Mutating a nanobody against a Bacteroidota DUF304 domain-containing protein

Target sequence: MKIQYKKKRLKYYLYFGIAWMLLGVMTLLFNEQLRWNDYAYIVLGMLHIGTYIYESRNQYLSIEDGFICKNSLFKKRINLSAVTCIKSVSGNYVLKTAKREMKIDVGLIDELSLLELNKILSKLNLEPSKTIFF

Starting nanobody (VHH): QVQLVETGGGLVQPGGSLKLSCAASGSISDDDIVGWYRQAPGKQRELVATMIDEGNPYSEDSVKGRFTISRDNAKNTVYLQMNSLKPEDTAVYYCNALLLSSGYRDYWGQGTQVTVSS

Computed backbone of the complex, before any changes:
């Protein structure tokens, strides 16, 4: 099960990637002398499109076999049954275990996926003082 | 171990309807999250519809108003009613469940093919 990014975020990465690529191509076609910033437009376009492809395929979080995994380039996974505390910091979730914690940026999450995440987290057997859910 | 088996897929003309069924080998309760996903050739698997809370079905925008998820906990079965089918709906449809009794481990069916021919 995947917790999805907001669709608007993914669309913006694609649109900006295309815009940077078009700008880079236009500068290459019209400039008689290529400069470092002309190549930078192409590099930025490729980075945005690459980010779009990566995020659209992996999404923000994965919940599999009782584990929650953050799908960044530096993946981090936590056993949901090992979670001891859930708190909110600046409107974002922090899941704590005995030795690790995972910060979840709620603002990145699609509304439907946030409802799914909240139900899963609310059903963990935690004392009310240890969770923001109930 | 819970197994999910999808049925009801097939070939249908555009504008037609299908009802998919997902039979679970174990009990499904109102605390469980159930859903339907689809994967078209060359595309990633995408969410189609989910039921997070009892009586509150959700559908993705692309199928909203056409597809309706439901469940019968007495029969341990999840349904997807698909109306006004379009060629774009052609995919393998997968049943998914996150069961509270297993600590929210996810279970997947093997999928059923739905083909909408123009």
């Amino acid at each position: 099960m995947k917790i999805q990014y907001k669709k608007k975020r993914l669309k913006y990465y694609l649109y900006f990637g295309i815009a940077w690529m078009l700008l880079g191509v236009m500068t290459l076609l019209f400039n008689e002398q290529l400069r470092w910033n002309d190549y930078a437009y192409i590099v930025l376009g490729m980075l945005h499109i690459g980010t779009y492809i990566y995020e659209s395929r992996n999404q923000y979080l994965s919940i599999e076999d009782g584990f929650i995994c953050k799908n960044s380039l530096f993946k981090k996974r936590i056993n949901l049954s090992a979670v001891t505390c859930i708190k909110s910091v600046s409107g974002n979730y922090v899941l704590k275990t005995a030795k690790r914690e995972m910060k979840i940026d709620v603002g990145l999450i699609d509304e439907l996926s946030l409802l799914e995440l909240n139900k899963i987290l609310s059903k963990l057997n935690l004392e009310p003082s240890k969770t923001i859910f109930f | 171990q819970v197994q999910l088996v999808e049925t009801g897929g097939g070939l249908v003309q555009p504008g037609g309807s299908l009802k998919l069924s997902c039979a679970a080998s174990g009990s499904i309760s109102d605390d469980d999250i159930v859903g339907w996903y689809r994967q078209a050739p060359g595309k990633q698997r995408e969410l189609v519809a989910t039921m997070i809370d009892e009586g509150n079905p959700y559908s993705e925008d692309s199928v909203k108003g056409r597809f309706t998820i439901s469940r019968d906990n007495a029969k341990n079965t999840v349904y997807l009613q698909m109306n006004s089918l379009k060629p774009e709906d052609t995919a393998v449809y997968y049943c998914n469940a996150l069961l509270l009794s297993s600590g929210y481990r996810d279970y997947w069916g093997q999928g059923t093919q739905v083909t909408v021919s123009s």

The site centered on the target helix carrying L112, L115, E116, K119, I120 and K123, with M1, K7 and the stretch from I63 to G66 nearby. All structures were computed, and every binding outcome is a prediction drawn from those models rather than a measurement. Numbering is sequential along each chain, not by an antibody scheme. Mutations were always in the nanobody, each variant being built on and compared with the parent, the best design so far.

The first variant was I33D+L98M. I33 in CDR1 had rested against target K119 and I120, and L98 in CDR3 against target M1 and I120. The predicted effect was strongly negative, and no reliable complex emerged. Placing a charge beside the nonpolar I120 may have been costly, but the two mutations could not be judged separately.

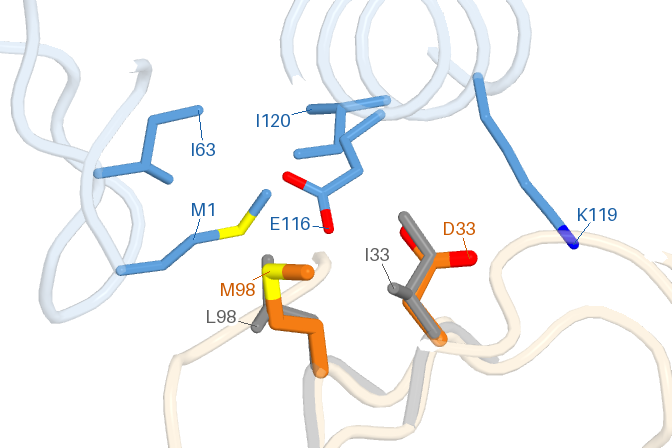
I33D+L98M laid onto the parent's pose near target M1, I63, E116, K119 and I120, with old side chains gray, new ones orange and target residues blue. Throughout, dashed lines are the polar contacts of just the one model drawn; the text goes by what most predictions agree on, which may be fewer bonds.

D53E lengthened a CDR2 side chain that formed a salt bridge with target K119. Predicted affinity held about level, and the parent was kept. Glutamate preserved the bridge, suggesting that either acid could reach the lysine. Nanobody D31 also paired with K119, while D30 and I52 lost their backbone hydrogen bonds to it.

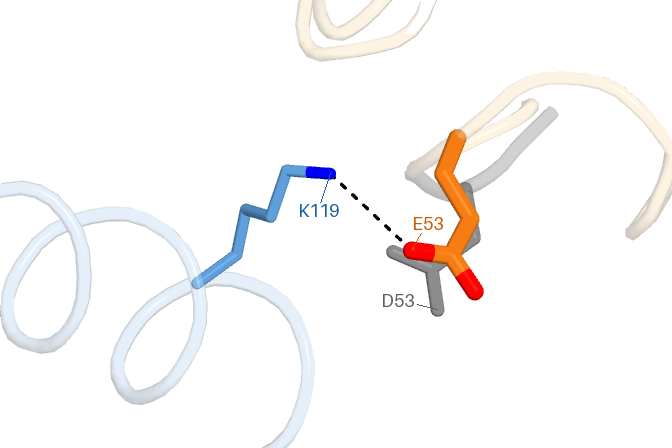
D53E beside target K119.

D53G removed the side chain that bridged to target K119. This was predicted to diminish binding sharply, and the nanobody's placement became uncertain. The missing charge was a likely cause, although glycine could also have loosened the loop.

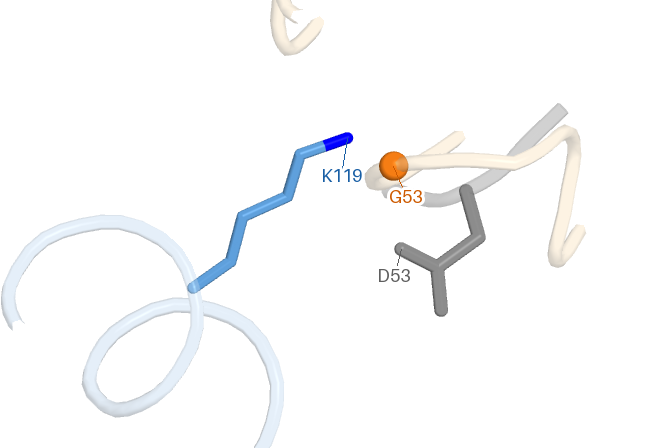
D53G laid onto the parent's pose beside target K119.

D53Q put a neutral amide in place of the same partner of target K119. Predicted affinity fell steeply, with no dependable pose. Glutamine is nearly the size of the tolerated glutamate and can still form hydrogen bonds, so the negative charge appeared to be what mattered.

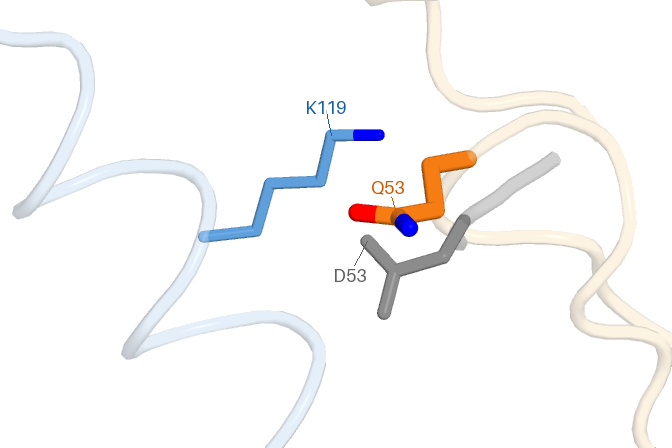
D53Q laid onto the parent's pose beside target K119.

I52L altered a CDR2 residue that lay against target L115, E116 and K119 and hydrogen-bonded to K119 through its backbone. The predicted effect was positive, and this variant became the parent. Leucine kept the side-chain contacts, though not the hydrogen bond in this model. Nanobody I33 reached target E116, framework Q44 and R45 engaged target S56 and Q4, and nanobody D106 left target D65. Moving the side chain's branch point may have eased the fit in this background.

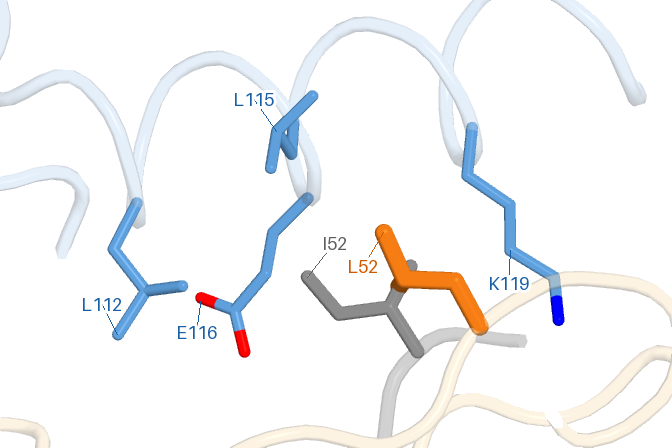
I52L among target L112, L115, E116 and K119.

Y58M+S59Y changed adjacent CDR2 residues, of which Y58 touched target L115 and S59 only grazed target L112. Predicted binding was essentially unchanged, so the parent stayed. Methionine still met L115 and the new tyrosine remained marginal, suggesting a tolerant edge of the interface.

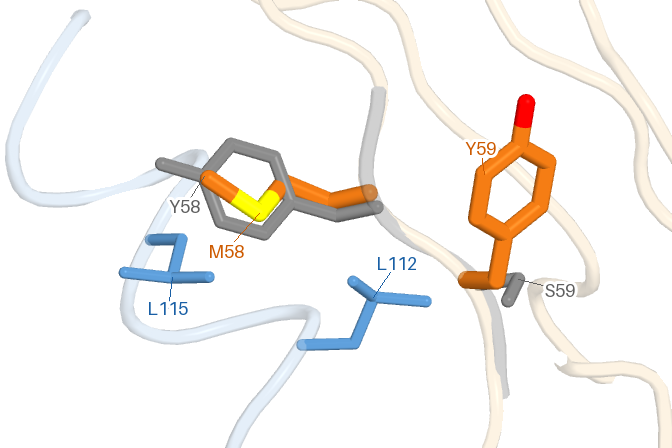
Y58M+S59Y near target L112 and L115.

Y104F removed the hydroxyl from a CDR3 ring nestled against target G66, L80, I120 and L124. Predicted affinity dropped heavily, and the complex could not be modeled with confidence. A polar group on the ring may have been needed, but the parent showed no hydrogen bond from this hydroxyl, so the contacts left the loss unexplained.

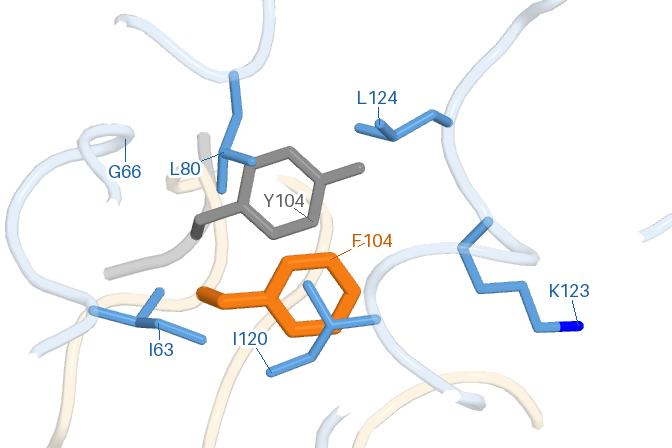
Y104F amid target I63, G66, L80, I120, K123 and L124.

D53P replaced the aspartate that, in this parent, both leaned on target K119 and formed a salt bridge with it. The predicted effect was severely negative, leaving no trustworthy pose. As with glycine and glutamine, the lost charge probably mattered, and proline may also have strained the backbone.

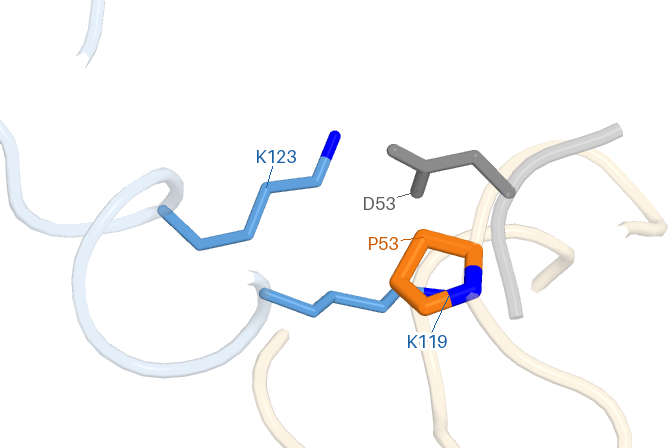
D53P laid onto the parent's pose near target K119 and K123.

Y104W enlarged the ring that sat against target G66, L80, I120 and L124. Predicted affinity hardly moved, and tyrosine was retained. Tryptophan contacted target L80, I120 and K123, and hydrogen-bonded to the backbones of G66 and I120, while nanobody D31, I33 and Q44 gave up some contacts. Tyrosine and tryptophan both carry a hydrogen-bond donor that phenylalanine lacks, which might explain why they fared better.

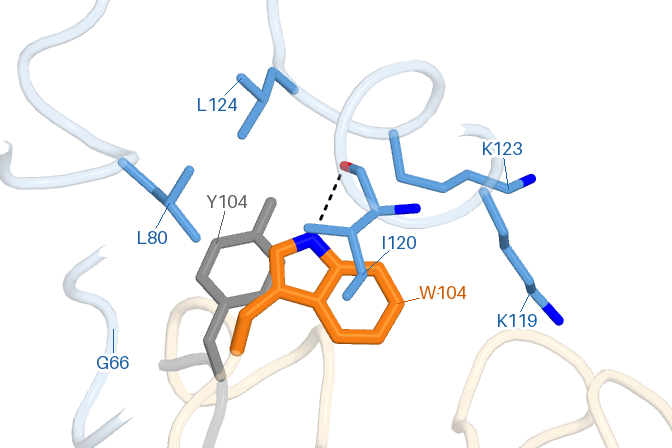
Y104W amid target G66, L80, K119, I120, K123 and L124.

L98E introduced an acid where leucine had been tucked against target M1, I63 and I120. It was predicted to diminish binding greatly, and no credible arrangement of the chains was found. Burying a carboxylate among these hydrophobic side chains would probably cost it its water without offering adequate compensation.

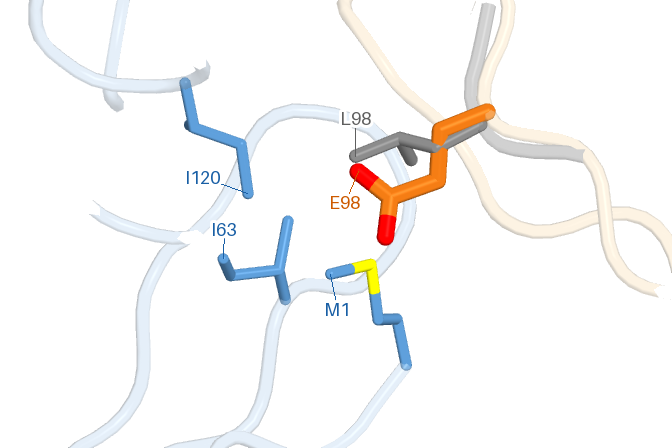
L98E laid onto the parent's pose near target M1, I63 and I120.

R105K swapped one basic residue for another at a CDR3 position that only brushed target D65. The mutation was predicted to boost binding and was carried into the new parent. Lysine also made little contact with D65 in this model, and nanobody Y104 lost touch with target L124, so the contacts did not account for the gain.

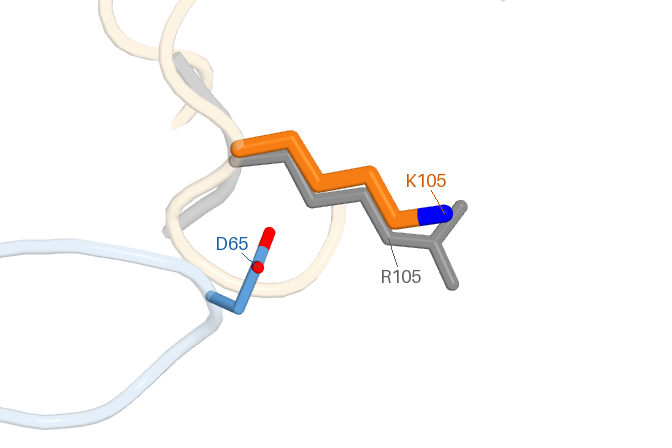
R105K beside target D65.

Y58E+L98F combined a mutation at the tyrosine touching target L115 with one at the leucine then touching target M1 and I120. Predicted affinity rose, and both mutations passed into the parent. E58 still met L115, while F98 spanned M1, I63 and I120. Nanobody I33, E46 and L100 gained contact with target M1, K7 and I120, respectively, although a backbone hydrogen bond between nanobody G103 and target G66 was among the losses. The larger ring may have filled the hydrophobic patch better, but neither mutation was tried alone.

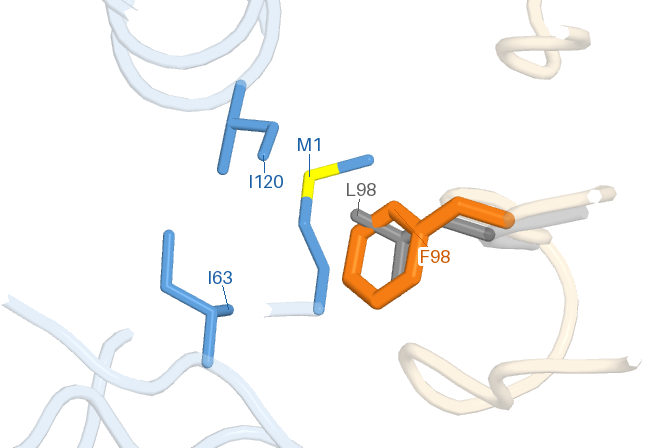
L98F against target M1, I63 and I120.

L52I restored the original residue where leucine now lay along target L115, E116 and K119, its backbone hydrogen-bonded to K119. The predicted effect was roughly neutral, and leucine stayed. Isoleucine made the same contacts, so leucine's earlier advantage seemed to depend on the surrounding design.

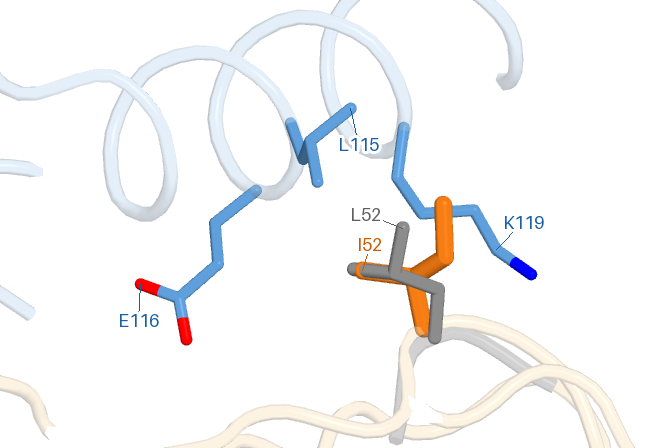
L52I among target L115, E116 and K119.

F98M+Y104L replaced two CDR3 aromatics. F98 had covered target M1, I63 and I120, while Y104 now lay against target E64, D65, G66 and L80, with a backbone hydrogen bond to D65. Predicted affinity fell a long way. M98 scarcely reached I63, L104 made just a backbone hydrogen bond with G66, and the pose shifted, bringing nanobody I33 and L52 to target K123. The smaller side chains probably anchored the loop less well, though their separate shares were unknown.

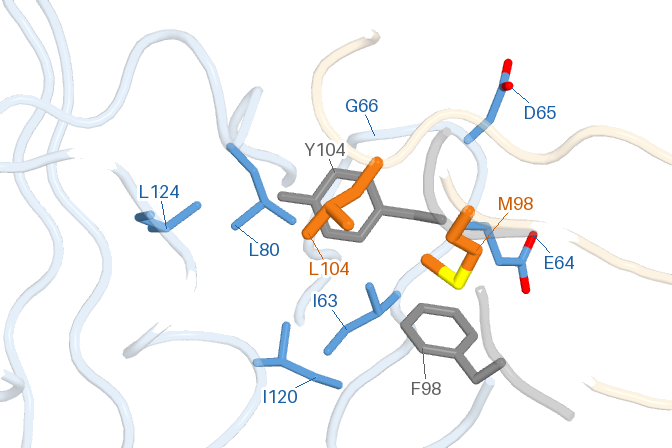
F98M+Y104L near target I63, E64, D65, G66, L80, I120 and L124.

L52G stripped away the side chain that covered target L115, E116 and K119. The predicted effect was strongly negative, and the binding orientation was left unresolved. With leucine and isoleucine both serving here, the likely cause was lost nonpolar bulk against the helix, perhaps compounded by a floppier loop.

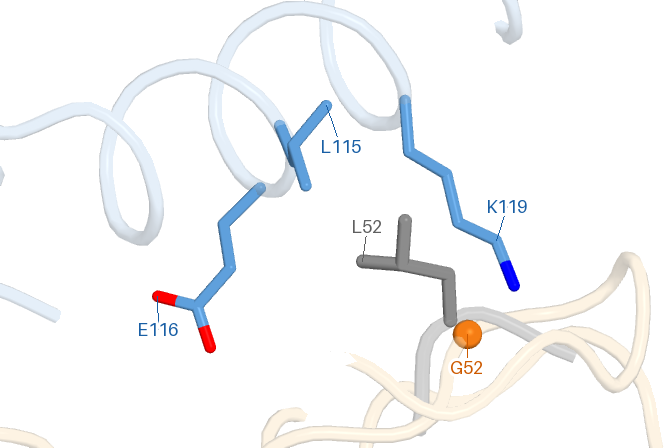
L52G laid onto the parent's pose near target L115, E116 and K119.

L100G removed a CDR3 side chain that rested on target I120 and K123. This was predicted to diminish binding, less drastically than L52G, and the parent was kept. Glycine made no lasting contact with the target, and nanobody Y104 lost target L80. The leucine had probably shielded I120 and helped steady the loop.

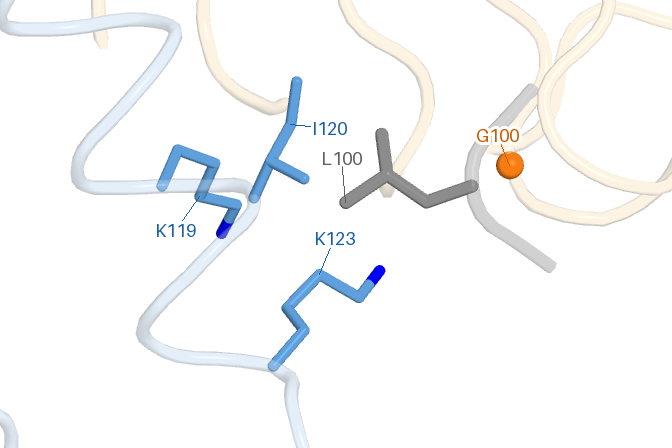
L100G near target K119, I120 and K123.

The best design overall carried I52L+Y58E+L98F+R105K. Its predicted binding was far better than that of the starting nanobody, although the modeled interface was only moderately confident.

Final sequence: QVQLVETGGGLVQPGGSLKLSCAASGSISDDDIVGWYRQAPGKQRELVATMLDEGNPESEDSVKGRFTISRDNAKNTVYLQMNSLKPEDTAVYYCNAFLLSSGYKDYWGQGTQVTVSS

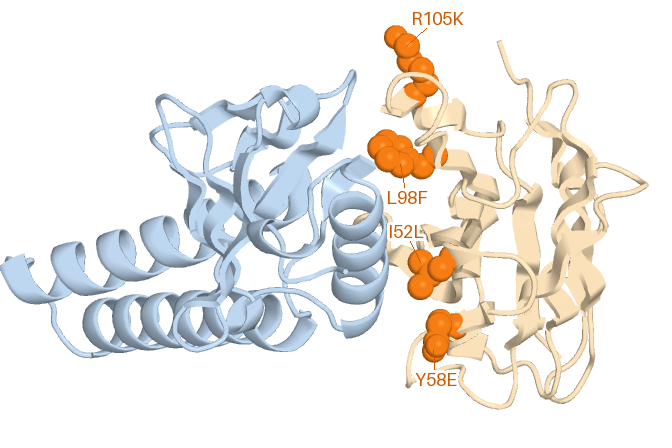
The whole final complex, with the target pale blue, the nanobody pale orange and side chains that differ from the start as orange spheres.

Taken together, the predictions favored hydrophobic cover over this target's nonpolar patches, flanked by acids facing its lysines. Nanobody position 53 needed aspartate or glutamate opposite target K119, and position 52 needed leucine or isoleucine against target L115, E116 and K119. The patch of target M1, I63 and I120 suited a large hydrophobic residue at 98, phenylalanine in the best design, with nanobody I33 and L100 alongside. Position 104 favored tyrosine or tryptophan near target G66 and L80.

Lysine was preferred to arginine at 105 and formed a salt bridge with target D65 in the final model. That model also paired nanobody D31 with target K123, and framework E46 and E60 with target K7, though those positions were never mutated. Positions 58 and 59 appeared permissive. The predictions argued against a neutral residue at 53, an acid at 98, glycine at 52 or 100, and phenylalanine at 104, as well as the combinations I33D+L98M and F98M+Y104L.